Student: The target is large ribosomal subunit protein bL21 from a Peregrinibacteria bacterium: MIEFAGLKFKEFIMYAIIEDGAHQYKIEKGEILCLESKDIEEGKKFEIKQVLLVMDDKKTEIGAPFVSYTVELKVLRHFRGDKLRIFKKKAKKRYERVQGHRQNYTEVEVLSIKASK

The starting binder is a nanobody: QVQLQESGGGLVQAGGSLRLSCAASGSISRILLEGWYRQAPGKQRELVAAIDLLDSIRYANSVKGRFTISRDNAANTVYLQMNSLKPEDTAVYYCNVDLREAGLIVQEYWGQGTQVTVSS

In silico complex, binder last:
């Protein structure tokens, strides 16, 4: 019944939706996600400023075209999409489409989501 | 231009259910956020539920577990399933949509509202 925090009003976790290339991603601080390949050395940090919206406990900010927020990311590793074989289905059609397509990805960690000043 | 048409409101006994619909028509571009707000007499308008472009959902604490937001992209319609209704849920319910239109402009649209009345 009583949670560790003891206060239910702080259950919401701030998130952002970023745009990177043709894709949109929901991200939170500390999250690890895969983006399309970045030409950035492992361990290095970079920023994304193409932030479409930010959802916060008190407010929602929607950009026109982007909200004045900056997302800082750290490159963890680079890999290729050969792991698509792990998801192969029994349906032959789906397997054949996936097998003919290999993608390069960059795994990143979200370090911060901060208002730009 | 976008027009929002709400439907499904009405009078229901406590413990009952209603399903609100908000159909969008016109030049519907990229939807960033859509949802439902409500306003009871003498109170400020409050968020009930919202769903973003990546299907992340937020509910007000007072409706969590009882209300469900969903959408049908083919019909350009967002729904609010309201179960286990209480007299405290009595309000005018408004549909709200934020769109990214041509020229990267974001426009906010509101429905006219639909009355929900929950009797004891």
């Amino acid at each position: 019944m009583i949670e560790f925090a003891g206060l239910k009003f702080k259950e919401f976790i701030m998130y952002a939706i970023i745009e990177d290339g043709a894709h949109q991603y929901k991200i939170e601080k500390g999250e690890i996600l895969c983006l399309e390949s970045k030409d950035i050395e492992e361990g290095k940090k970079f920023e994304i400023k193409q932030v479409l919206l930010v959802m916060d406990d008190k407010k929602t900010e929607i950009g026109a075209p982007f909200v004045s927020y900056t997302v800082e990311l750290k490159v963890l590793r680079h890999f290729r999409g050969d792991k698509l074989r792990i998801f192969k289905k029994k349906a032959k059609k789906r397997y054949e489409r996936v097998q003919g397509h290999r993608q390069n990805y960059t795994e990143v960690e979200v370090l911060s989501i901060k208002a730009s000043k | 231009q976008v027009q929002l048409q709400e439907s499904g409101g009405g009078l229901v006994q406590a413990g009952g259910s209603l399903r609100l619909s908000c159909a969008a028509s016109g030049s519907i571009s990229r939807i960033l956020l859509e949802g439902w707000y409500r306003q009871a007499p003498g109170k400020q308008r409050e968020l009930v539920a919202a769903i973003d472009l990546l299907d992340s959902i937020r509910y007000a604490n007072s409706v969590k577990g009882r209300f469900t937001i969903s959408r049908d992209n083919a019909a350009n319609t967002v729904y609010l399933q309201m179960n286990s209704l209480k007299p405290e849920d009595t309000a005018v319910y408004y549909c709200n949509v934020d769109l990214r239109e041509a020229g990267l402009i974001v426009q906010e649209y509101w429905g006219q509202g639909t009355q929900v009345t929950v009797s004891s």

Which site are we considering?

Tutor: A surface formed by the target's strands and adjoining loops. It mixes nonpolar residues such as I17, M55, I62 and P65 with Y15, Q24, T60 and charged E19 and K26. Numbering runs sequentially along each chain, without an antibody scheme. All structures and binding effects here are computed, not measured experimentally.

Student: The first step is L54F + L99A, in the binder's CDR2 and CDR3. What do those leucines touch, and what happens?

Tutor: Their contacts are unknown, because the starting design has no reliable placement on the target. The variant ranks lower than the parent, meaning the best design so far. Its placement is uncertain too, so contacts cannot explain the loss.

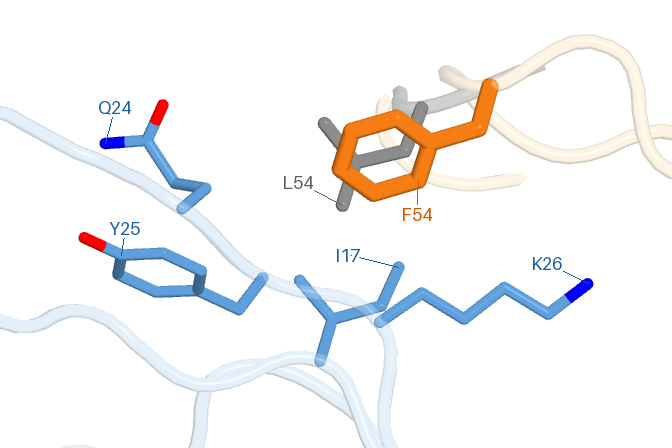
L54F, with the old side chain gray, the new one orange, and target I17, Q24, Y25 and K26 blue. Throughout, dashed lines are the polar contacts of just the one model drawn; the description keeps to bonds found in a majority of the models.

Student: What about L53D + R100Y, in the same two loops?

Tutor: Neither original residue has known partners. Predicted binding is weaker. Adding an acid and removing an arginine makes the binder more negative, but without a dependable pose we cannot tell whether that matters.

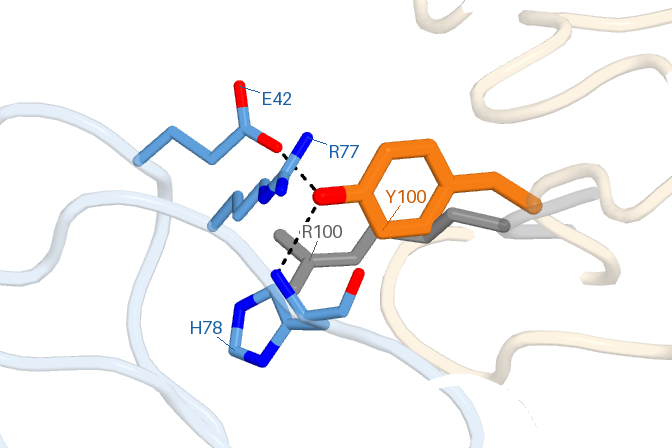
R100Y near target E42, R77 and H78, with the old binder laid onto the new pose.

Student: And L54F alone?

Tutor: It ranks lower, again with no settled pose. This step does isolate the mutation: in this parent, an aromatic ring is less favorable than branched leucine.

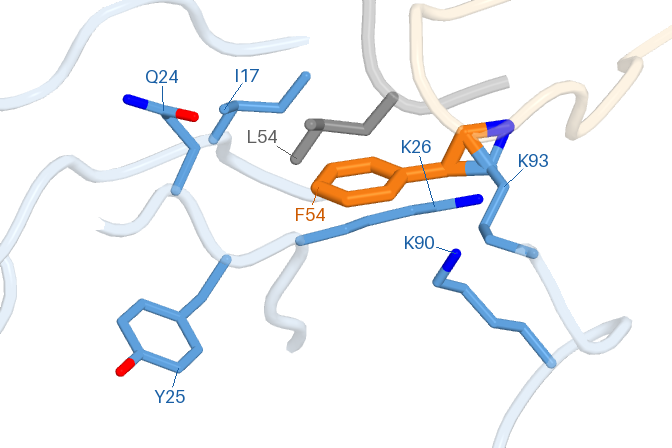
L54F with target I17, Q24, Y25, K26, K90 and K93.

Student: L54R puts a positive charge there. How does it compare?

Tutor: The modelled interaction gets weaker. No contacts can be trusted, but since leucine beats both phenylalanine and arginine, the position may prefer a moderately sized nonpolar side chain.

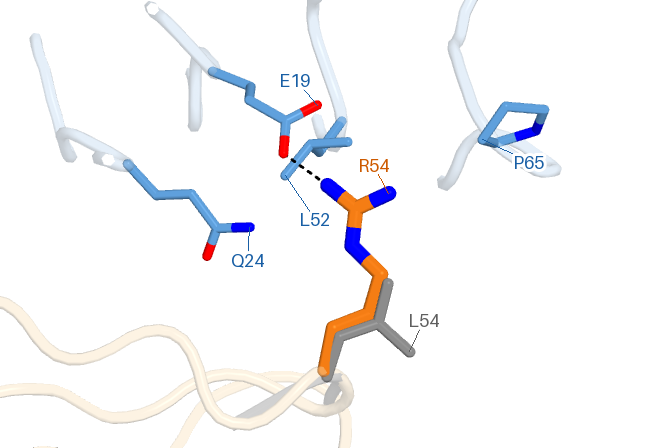
L54R near target E19, Q24, L52 and P65, with the old binder laid onto the new pose.

Student: What does L33F do in CDR1?

Tutor: It enlarges another leucine whose partners are unknown, and the design ranks lower. Where the ring would sit on the target remains unclear.

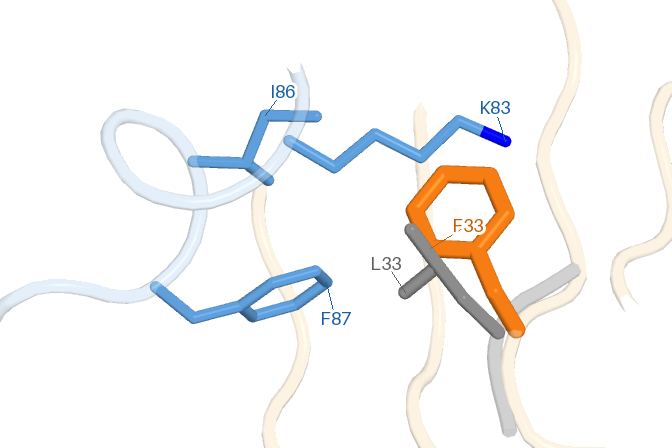
L33F near target K83, I86 and F87, with the old binder laid onto the new pose.

Student: Next is D52E + R100H, lengthening a CDR2 acid and replacing the CDR3 arginine with a mostly neutral ring.

Tutor: Predicted binding is weaker. With both designs poorly placed, the loss cannot be traced to a contact or to either mutation.

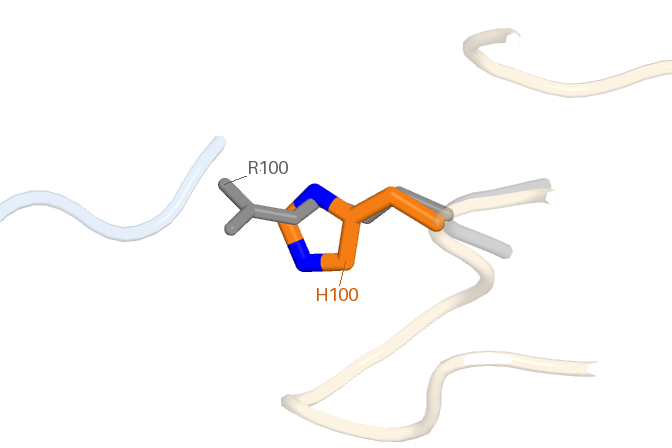
R100H, with the old binder laid onto the new pose and no target residue close enough to draw.

Student: How about S56W + L104I?

Tutor: A small CDR2 serine becomes bulky tryptophan, and a CDR3 side chain branches closer to the backbone. The pair ranks lower, and there is no credible pose to show why.

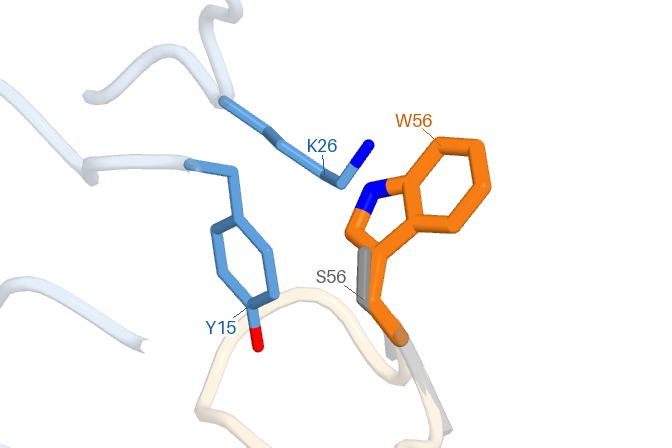
S56W with target Y15 and K26.

Student: L33A + D52W shrinks one side chain and enlarges another. What follows?

Tutor: The modelled interaction weakens. Lost nonpolar surface, lost charge or added bulk could each contribute, but the contacts are unresolved before and after.

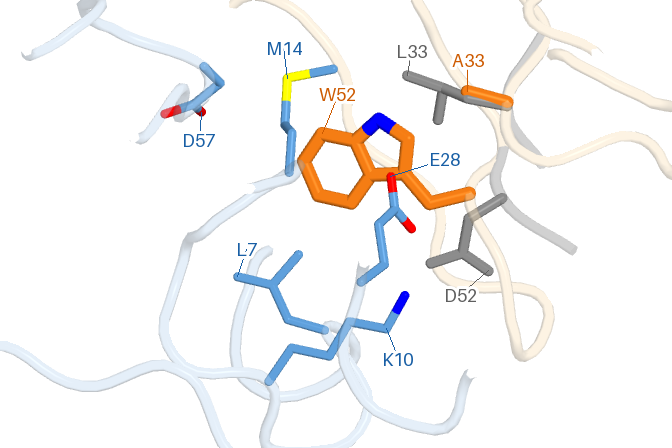
L33A + D52W near target L7, K10, M14, E28 and D57, with the old binder laid onto the new pose.

Student: And L33M, which stays nonpolar but is more flexible?

Tutor: That ranks lower, with the placement still uncertain. Together with L33F, it suggests that leucine's shape matters here as well as its hydrophobicity.

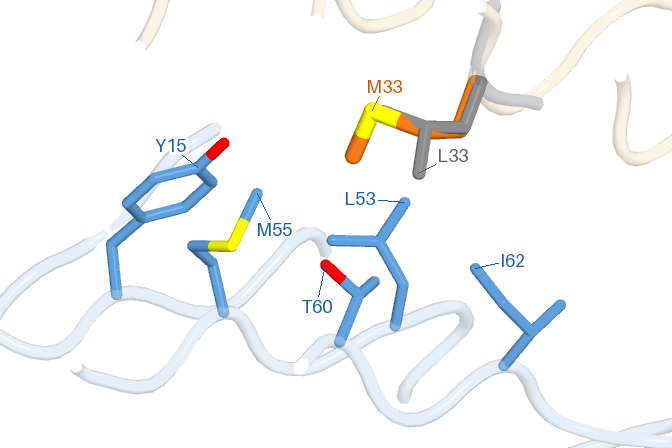
L33M with target Y15, L53, M55, T60 and I62.

Student: What happens with R30H + D52N, in CDR1 and CDR2?

Tutor: Two oppositely charged residues with unknown partners become largely neutral. Predicted binding is weaker, for no identifiable structural reason. The starting design remains the parent.

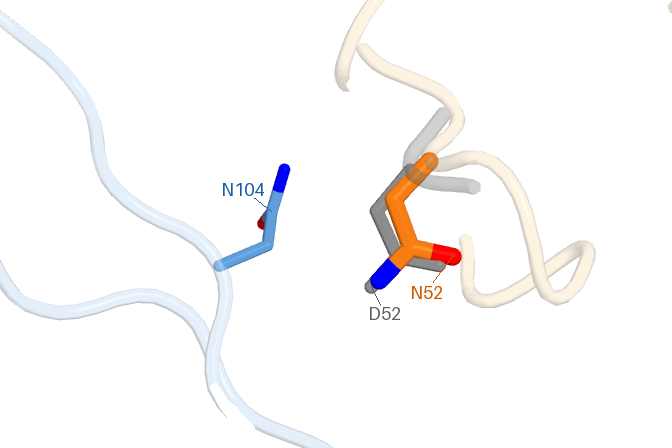
D52N near target N104, with the old binder laid onto the new pose.

Student: And R30L + S56G?

Tutor: An arginine becomes nonpolar and a serine loses its side chain, neither having known contacts. Predicted binding is much stronger, and this becomes the parent, now with a pose worth interpreting.

Binder L30 makes no consistent target contact, while G56 only grazes target Y15, K26 and M55, so their contacts hardly explain the gain. Glycine may let CDR2 bend or approach more closely, or losing arginine may remove an unfavorable charge. Neither mutation can take the credit alone.

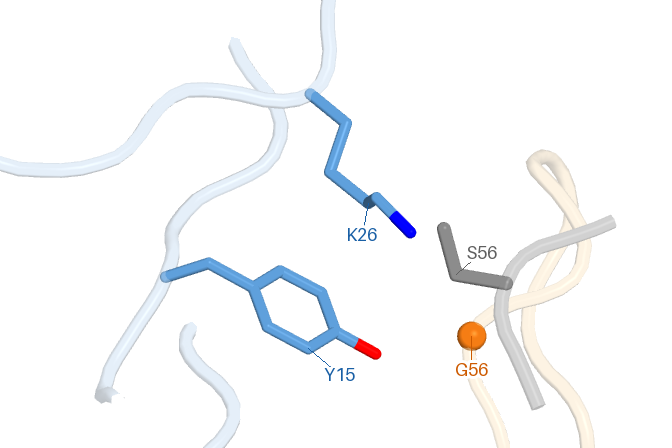
S56G with target Y15 and K26.

Student: From that parent, what does D98M + R100N do?

Tutor: In CDR3, D98 rests against target I62, and R100 forms a salt bridge with target E19. The variant ranks far lower and loses its reliable placement. Short, neutral asparagine cannot reproduce the salt bridge, a plausible cause, although methionine may contribute.

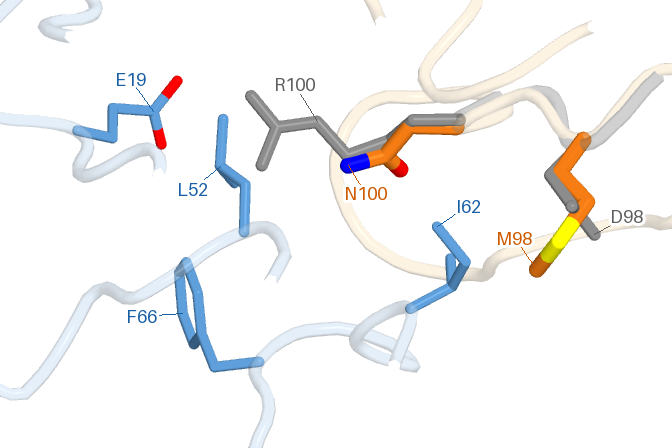
D98M + R100N laid onto the earlier design's pose, with target E19, L52, I62 and F66.

Student: What about R100Y by itself?

Tutor: This changes only the partner of target E19. The modelled interaction gets much weaker, and the pose becomes uncertain. Tyrosine offers size and a hydrogen-bonding group but no positive charge, which suggests that the charge pairing is important.

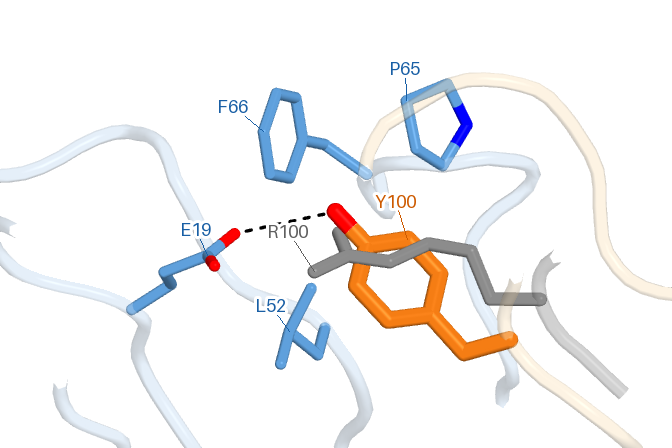
R100Y with target E19, L52, P65 and F66.

Student: Next comes L53A + R58I, both in CDR2.

Tutor: Binder L53 lies against target I17. Binder R58 runs along target M55, K58 and K59 and hydrogen-bonds to T60. The modelled interface deteriorates sharply, leaving no trustworthy contacts. Alanine has less nonpolar reach, and isoleucine lacks arginine's length and hydrogen-bond donors, so either or both could be responsible.

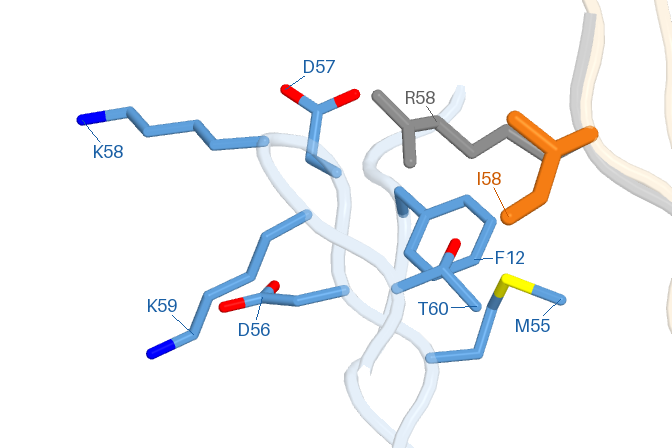
R58I laid onto the earlier design's pose, with target residues including M55, D57, K58, K59 and T60.

Student: How does L53D + V106I fare?

Tutor: Besides the leucine on target I17, this alters a CDR3 valine touching target A64. It ranks far lower and cannot be placed with confidence. Burying a carboxylate against I17 would probably be costly, since it gives up water without gaining a polar partner. The larger isoleucine might also crowd the target's loop.

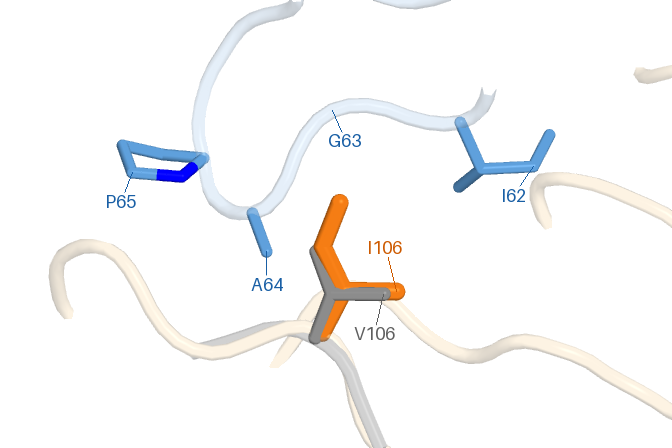
V106I laid onto the earlier design's pose, with target I62, G63, A64 and P65.

Student: And L54Y + L104S?

Tutor: Binder L54 nestles among target I17, Q24, Y25 and K26, while binder L104 meets target P65. Predicted binding is far weaker, and the new contacts are unclear. A poor fit for tyrosine would agree with L54F in the earlier parent, but serine also offers little nonpolar surface to the proline ring.

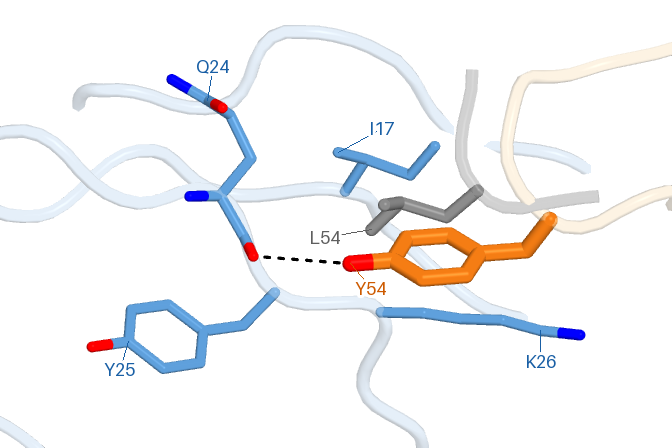
L54Y with target I17, Q24, Y25 and K26.

Student: What does L33S change?

Tutor: The parent's L33 sits against target T60 and I62. With serine, the modelled interface deteriorates greatly. Binder S33 only brushes I62, and although binder L32 now contacts that residue, it does not make up the difference. The likely cost is lost nonpolar packing. Phenylalanine and methionine also lose in the starting design, so leucine's particular fit seems to count.

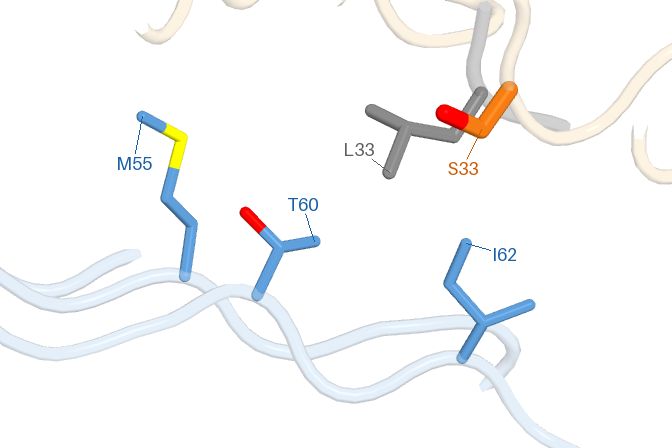
L33S with target M55, T60 and I62.

Student: D52K reverses a charge. What is the result?

Tutor: Binder D52 hydrogen-bonds to target Y15 and touches both Y15 and I17. The design ranks much lower, with no dependable pose. Lysine is longer and cannot accept that hydrogen bond, which may explain it. Earlier variants with glutamate, asparagine or tryptophan here also lose, hinting that both length and charge matter, though each carries a second mutation.

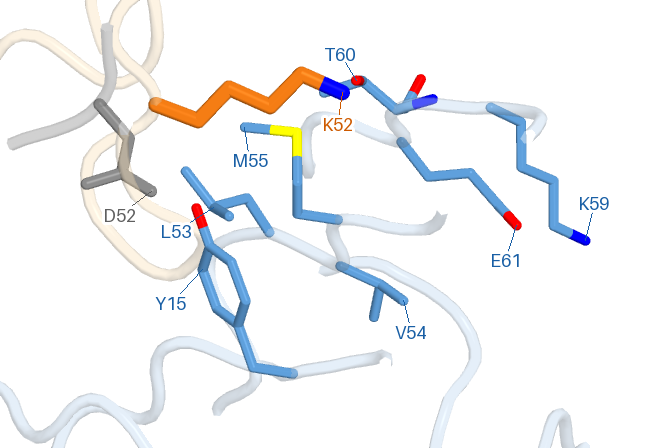
D52K laid onto the earlier design's pose, with target residues including Y15, L53, M55 and T60.

Student: And D98H?

Tutor: The parent's aspartate lies against target I62. The modelled interaction gets stronger, and the mutation is kept. Binder H98 still contacts I62, while over in CDR2, L53 gains a contact with target Q24. A mostly neutral ring probably suits a nonpolar neighbor better than a carboxylate does. D98M removes that charge too, but the accompanying R100N could mask any benefit.

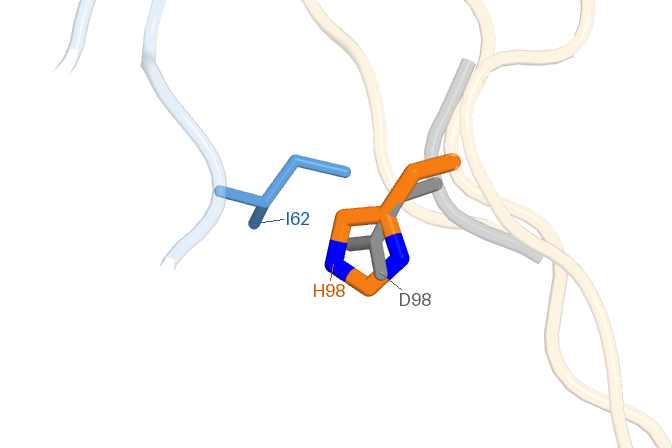
D98H with target I62.

Student: Which design is best overall?

Tutor: The one carrying R30L + S56G + D98H. It ranks far higher than the start, and its interface is predicted with moderate confidence. Its sequence is: QVQLQESGGGLVQAGGSLRLSCAASGSISLILLEGWYRQAPGKQRELVAAIDLLDGIRYANSVKGRFTISRDNAANTVYLQMNSLKPEDTAVYYCNVHLREAGLIVQEYWGQGTQVTVSS

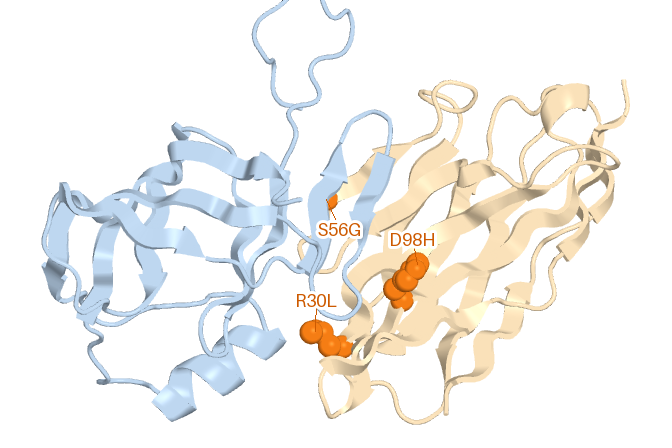
The whole final complex, with the target pale blue, the binder pale orange, and the side chains that differ from the start as orange spheres.

Student: So what does this target want from a binder?

Tutor: The predictions favor close nonpolar packing supported by a few polar anchors. Binder L33 and H98 cover target I62. Binder L53 and L54 share target I17 and Q24, with L54 also reaching Y25 and K26. In CDR3, L104 and V106 meet target P65 and A64, respectively. Single mutations support leucine at binder positions 33 and 54 and histidine over aspartate at 98, while the case for 53, 104 and 106 rests on contacts and paired mutations.

For the anchors, they favor a short acceptor at binder position 52, aspartate, for target Y15, and a long positive side chain at 100, arginine, for target E19. Binder R58 adds packing and hydrogen bonds to target T60 and the backbone of target D57 and K58, though no step isolates its contribution. Binder L30 and G56 are favored as a pair, despite little direct contact.

The predictions argue against putting phenylalanine or arginine at binder position 54, replacing L33 with a small polar or differently shaped nonpolar residue, reversing the charge at 52, or giving up the salt bridge at 100.